Target, an Actinomycetota protein containing an Activator of Hsp90 ATPase homologue 1/2-like C-terminal domain: MDVTQPIRAKVTVPTDPERAFELFTNKMGTWWPVESYSRAVSEFEHEDVEVAELVFQARMGGSILERMTDGRVLPWAEVIAWQPPQRVVLSWRPHSLPEPPTELEVTFAARAGATSVELEHRGWERLSDEFRANLHEIYARGWPFTLRCFAEAGRDVASS

Starting nanobody: EVQLQESGGGLVQAGGSLRLSCAASGRTSRIGIMGWFRQAPGKEREFVAEIYVRDGSTYYADSVKGRFTISRDNAKNTVYLQMNSLKPEDTAVYYCAAYNGYGVDNIYWGQGTQVTVSS

In silico complex, binder last:
Amino acid sequence: MDVTQPIRAKVTVPTDPERAFELFTNKMGTWWPVESYSRAVSEFEHEDVEVAELVFQARMGGSILERMTDGRVLPWAEVIAWQPPQRVVLSWRPHSLPEPPTELEVTFAARAGATSVELEHRGWERLSDEFRANLHEIYARGWPFTLRCFAEAGRDVASS
Amino acid sequence: EVQLQESGGGLVQAGGSLRLSCAASGRTSRIGIMGWFRQAPGKEREFVAEIYVRDGSTYYADSVKGRFTISRDNAKNTVYLQMNSLKPEDTAVYYCAAYNGYGVDNIYWGQGTQVTVSS
């Protein structure tokens, strides 16, 4: 696999785009798999801390923030395009590595009583050779899993 | 703080099967993903399979899809790799790994177990 190519993933959720967008953004903390994908369980796994809250500041220039049980608040991303309910783009850097951010684009398109949610993670060419291949490989497997968690939450919302 | 112990490696004829085991001990409550990697002589370590603790989701390298199956015993913090239809190119040291996403973060490795597939 070319480790400079965008990673793409998609799911369909049985809700309208407004509800899907809200679930992905404002309600990210209800479905994101923090036990596998968070700074607390990776960068800080040696410390006795956990994710207390995941906050998506749903606005242009807002941040995705991980609040830990010891009170630290650590950023994952910043909103660099905000077009609800169809599109959000994030400057993505959920770590302390001396590397530039990548870009994560998520689009929400209506499909006959459902929403197609497509994710594109790009900007891999910006990373140094030291980190590019490993990070690309992790996200290539991680995004399909993470979007399945999102889709499960979307089904739960539709049935309630 | 996590210790991983592999077992089950050995010598097997092409077309045969082996089952690898990996027992995790120590501070295992923080582990979200367990997996298997392998390294043949003179080559870089490569991904083989992984399983997510949350829901049992699995992923496989293309070279092993349909032949290898990863599974986990929830009660024992143990993962298995069932390797069927083995080929000489599967010969490698197999390493158990325990990790979480997002980065260059701490990956816990086992000591490795040798798998040799004779033609």

The site spans the target's loop from W32 to E50, the loop around P94, and the helical surface bearing Y139, R141, F145 and R148. All structures and changes in binding here come from computation, not measurement. Numbering is sequential along each chain, with no antibody scheme, and residues are the binder's unless marked as the target's. Each trial mutates the best design so far, called the template.

Trial 1, D55N/Y102F, is predicted to enhance affinity. In CDR3, F102 keeps the tyrosine's contacts with target Y37, S38, P94 and Y139 and also reaches target W32, R39, W76 and W92. This largely aromatic pocket may suit a ring without a hydroxyl. In CDR2, D55N gives up a salt bridge to target R148 but removes a like charge near target E152. Either could contribute, and both enter the template.

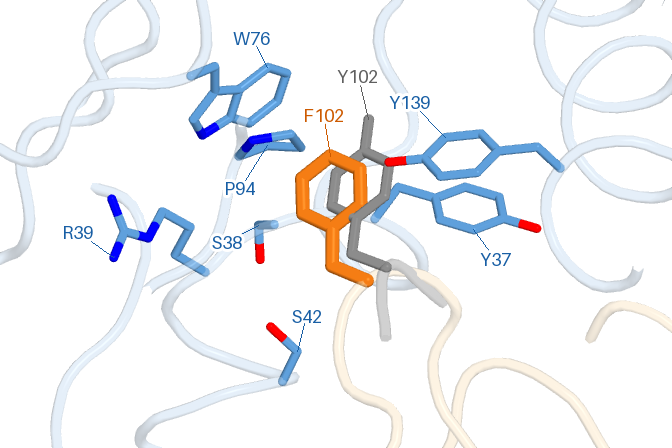
Y102F, old side chain in gray and new in orange, with target residues including Y37, W76 and P94 in blue. Only one of the repeated predictions is pictured each time, with dashes for its possible hydrogen bonds; a bond that most other predictions lack is treated as absent in the text.

Trial 2 puts F102M/N106K on the binder, and predicted binding is far down against the template. Methionine stays in the pocket but loses target W32, R39, W92 and Y139. In CDR3, K106 lies against target E45, without the asparagine's hydrogen bond to the target S42 backbone. Either loss may matter, and the template stays.

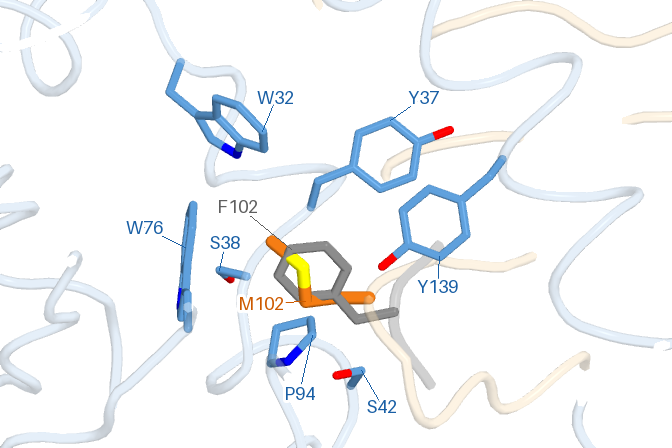
F102M with target W32, Y37, W76 and Y139.

Trial 3 tries F102L/D105A, and binding rises in the model. Leucine touches target Y37, S38, W76 and P94, as methionine does, and adds a backbone hydrogen bond with target Y139, so an aromatic ring seems unnecessary. In CDR3, an aspartate with no steady partner becomes an alanine grazing target L135 and I138, plausibly a better neighbor for nonpolar side chains. The pair is carried forward.

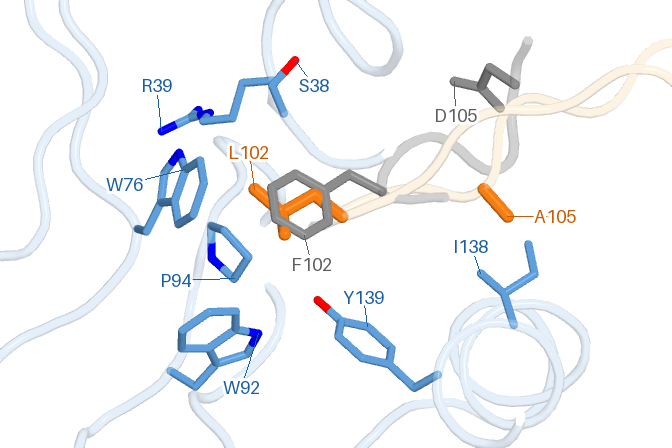
F102L/D105A with target W76, W92, I138 and Y139.

In trial 4, the predicted effect of I31R/I33V is about neutral. Both lie in CDR1. R31 reaches target V41, where isoleucine had no steady contact, while the shorter V33 withdraws from target S36 and Y37. R30 loses hydrogen bonds to the target backbone as N100 gains one to target E45, so gains and losses may cancel. Neither mutation is kept.

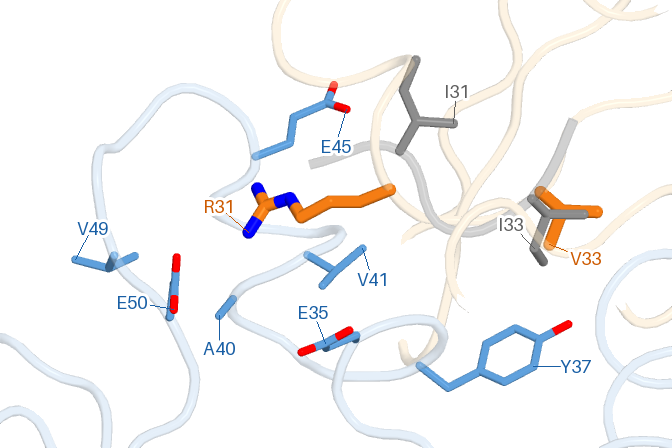
I31R/I33V with target Y37, A40 and V41.

Trial 5, G101F/G103A, is predicted to reduce affinity. In CDR3, F101 keeps the backbone pairing with target S36 and adds contact with target Y37, L135, I138 and Y139, while A103 meets target P94 and H95. The extra contact does not explain a decline, but the glycines flanking L102 may permit a backbone shape that side chains strain. The template keeps both glycines.

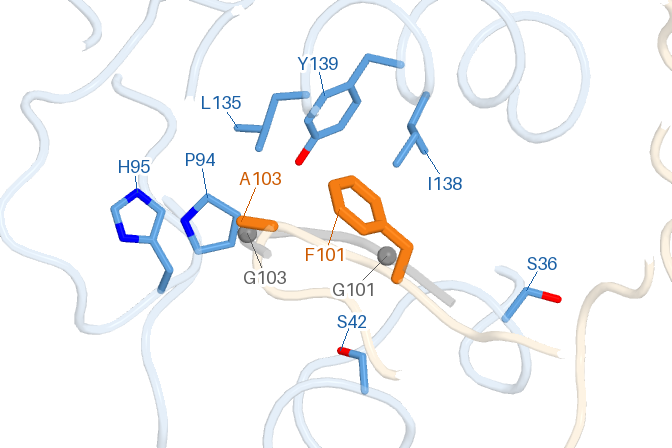
G101F/G103A with target S36, P94, H95 and I138.

Trial 6 puts I33F/N55Y on the binder, and predicted binding is sharply down. In the template, I33 rests against target S36 and Y37, and N55 against target F145. Larger rings might crowd these spots, but the variant cannot be placed reliably, so the cause is uncertain. Both are dropped.

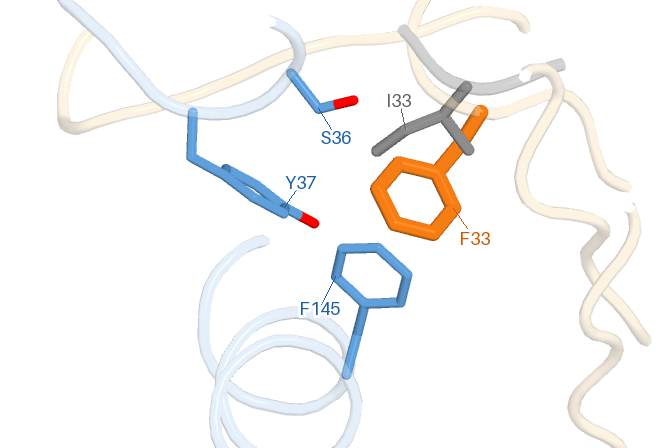
I33F with target S36, Y37 and F145.

Trial 7 tries Y52R/L102V, and modelled binding drops steeply. In CDR2, Y52 touches target S36, Y37 and F145 and hydrogen-bonds to Y37, whereas arginine keeps only the F145 contact. V102 still occupies the pocket but loses the backbone bond with target Y139. Lost hydrogen bonds may outweigh the retained packing. The template stands.

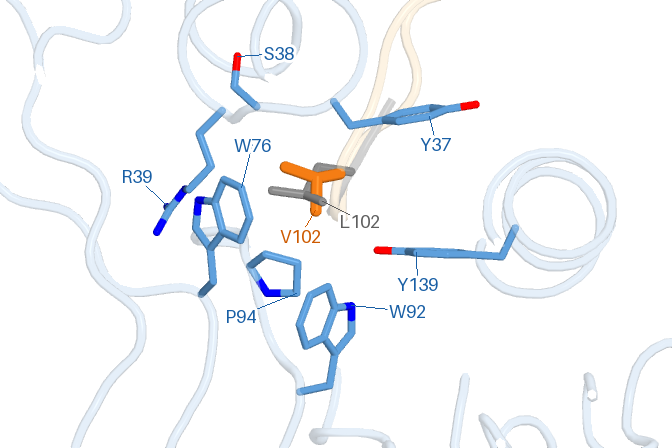
L102V with target W76, W92, P94 and Y139.

In trial 8, the predicted effect of G103R/N106R is strongly negative. R103 reaches target H95 and L97, and R106 hydrogen-bonds to the target S42 backbone. However, N100 loses its bond to the target V41 backbone and V104 leaves target E43 and L97, suggesting that the long side chains displace CDR3. Neither is kept.

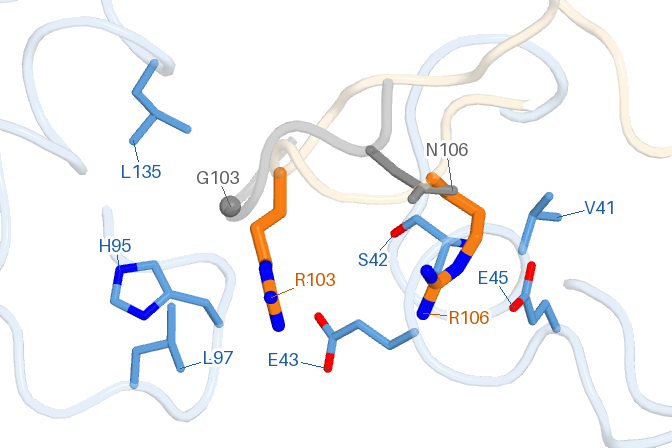
G103R/N106R with target S42, E45, H95 and L97.

Trial 9, N100D/Y108E, is predicted to reduce affinity greatly, and yields no dependable complex. In the template's CDR3, N100 hydrogen-bonds to the target V41 backbone and Y108 to target E45. The new carboxylates would face an already acidic loop, so repulsion is plausible. The template is unchanged.

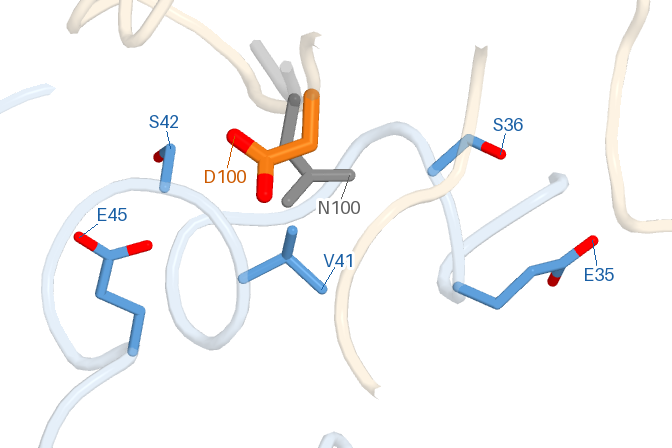
N100D with target E35, V41, S42 and E45.

Trial 10 puts I33V/Y59N on the binder, and predicted binding is up. V33 only brushes target S36 and Y37. In CDR2, N59 grazes target R141 and R148, where tyrosine leaned on R141. That target arginine gains a hydrogen bond from Y99, perhaps because it has more room. I33V was part of a neutral pair earlier, which hints at Y59N without isolating it. Both join the template.

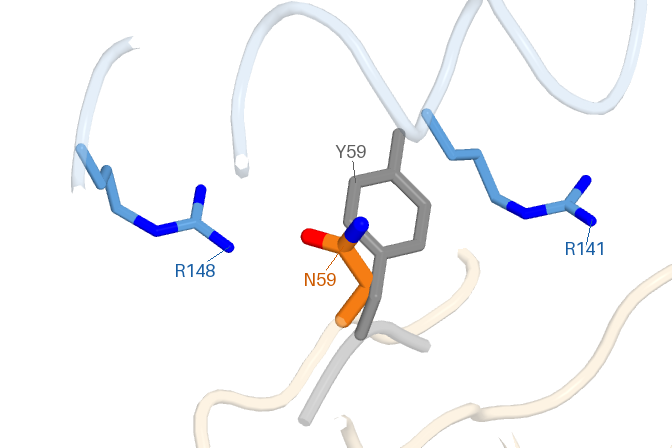
Y59N with target R141 and R148.

Trial 11 tries E50Y/N106L, and modelled binding falls a long way, with no reliable placement. Tyrosine cannot form the salt bridge between CDR2's E50 and target R141, and leucine's side chain cannot replace N106's hydrogen bond to the target S42 backbone. Either loss could be responsible, and both mutations are discarded.

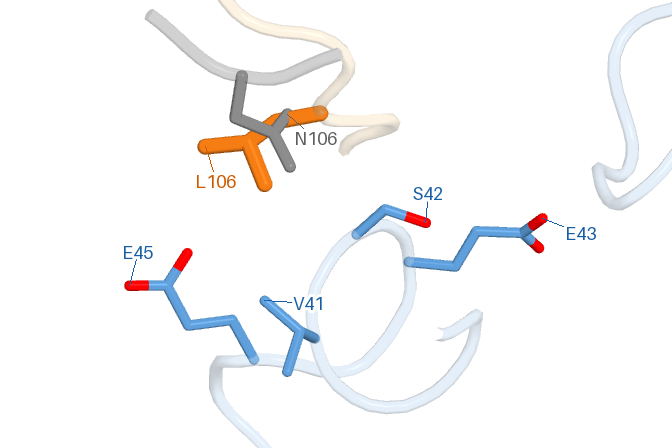
N106L with target S42, E43 and E45.

In trial 12, the predicted effect of N59Y/L102D is strongly negative. Y59 regains its contact with target R141, while D102 leaves the pocket and merely skims target S36, Y37, S42 and I138. Earlier templates accommodate Y59, so the likelier cause is a charge that is costly to bury among tryptophans. The template stays.

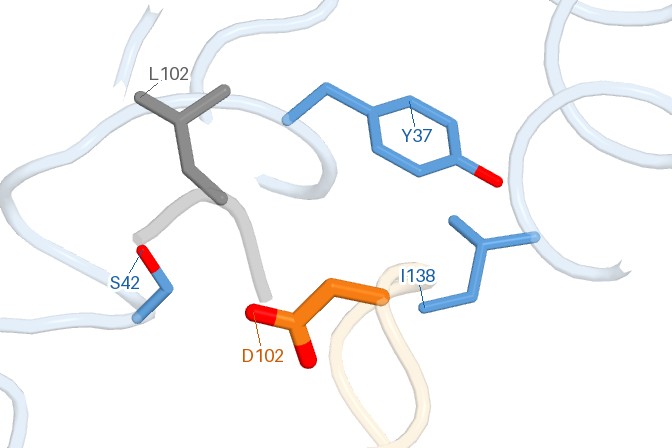
L102D with target Y37, S42 and I138, the old binder laid onto the new pose.

Trial 13, T58N/Y108T, is predicted to reduce affinity substantially. Position 58 in CDR2 loses only a faint contact with target R148. T108 loses the tyrosine's packing and hydrogen bond with target E45, probably because it is too short, and this looks the larger loss. Neither is kept.

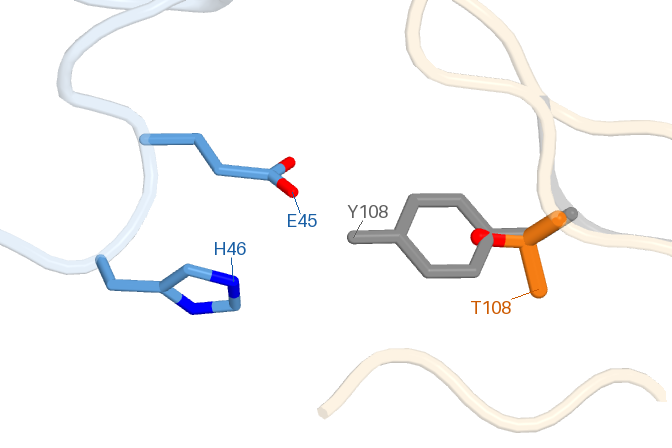
Y108T with target E45 and H46.

Trial 14 puts E50W/R54L on the binder, and predicted binding is far down, with no trustworthy pose. In the template's CDR2, E50 pairs with target R141, while R54 pairs with target E35 and hydrogen-bonds to the target W31 backbone. Nonpolar replacements cannot make these salt bridges, a likely reason for the drop. The template retains both charges.

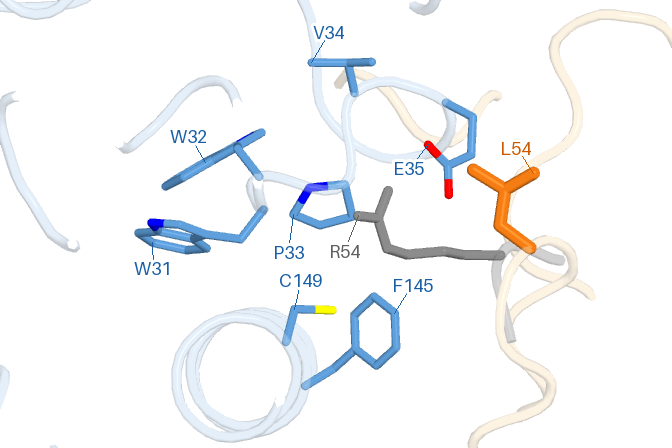
R54L with target W31, P33, E35 and F145, the variant laid onto the earlier design's pose.

Trial 15 tries N55L/N100W, and binding drops in the model. L55 gains contact with target F145 and R148, and W100 touches target S36 and keeps a bond to the target V41 backbone. The added bulk may shift neighbors, since R54 loses target W31 and P33, and G101 loses its backbone pairing with target S38. Both are set aside.

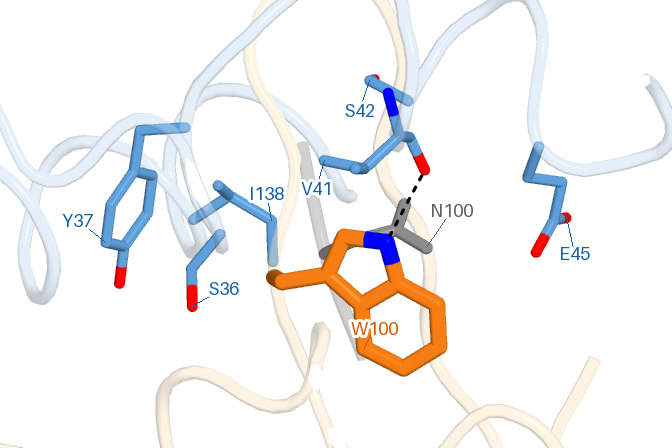
N100W with target S36, V41 and S42.

In trial 16, the predicted effect of Y52M/L102Y is strongly negative, and the pose is uncertain. Methionine lacks the ring and hydroxyl that Y52 presents to target Y37 and F145. Y102 replaces the pocket leucine with the starting residue, which the starting complex accommodates, so Y52M is the stronger suspect. The template stands.

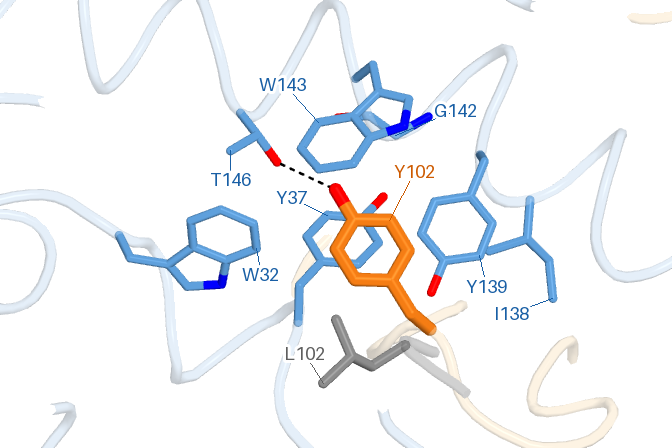
L102Y with target W32, Y37 and Y139.

Trial 17, G101F/L102F, is predicted to reduce affinity greatly. F102 contacts much of the pocket, but its backbone bonds with target S42 instead of Y139. F101 touches target I138 and loses glycine's backbone pairing with target S36 and S38. Since F102 served in an earlier template and G101F also appears in the weaker trial 5, losing the glycine is the likelier cause. Neither is kept.

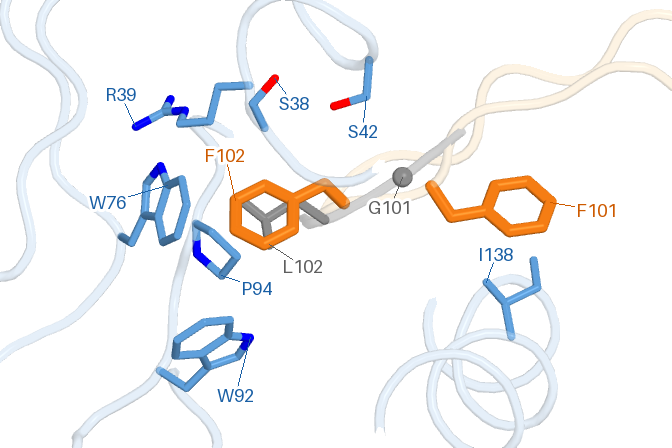
G101F/L102F with target S38, W76, W92 and I138.

The best design is that of trial 10, carrying I33V/D55N/Y59N/Y102L/D105A. It has a confidently modelled interface and is predicted to bind far better than the start.

Final nanobody: EVQLQESGGGLVQAGGSLRLSCAASGRTSRIGVMGWFRQAPGKEREFVAEIYVRNGSTNYADSVKGRFTISRDNAKNTVYLQMNSLKPEDTAVYYCAAYNGLGVANIYWGQGTQVTVSS

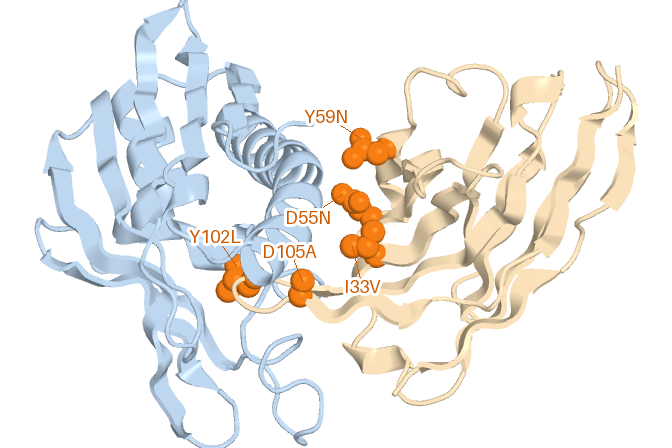
The final complex, target in pale blue and binder in pale orange, with side chains that differ from the start as orange spheres.

Because the mutations come in pairs, preferences at single positions are inferences. The predictions favor leucine at 102, or possibly phenylalanine, in the pocket formed by target Y37, W76, W92 and P94, with glycines at 101 and 103. They favor keeping E50 and R54 opposite target R141 and E35, and Y52 against target Y37 and F145. Along the target's acidic loop, R27, R30, N100 and N106 supply hydrogen bonds to the backbone, and Y108 reaches target E45. At 33, 55, 59 and 105, modest uncharged side chains fare best. The predictions disfavor charge in the pocket, new acids facing the acidic loop, bulk beside position 102, and trading salt bridges or hydrogen bonds for nonpolar contact.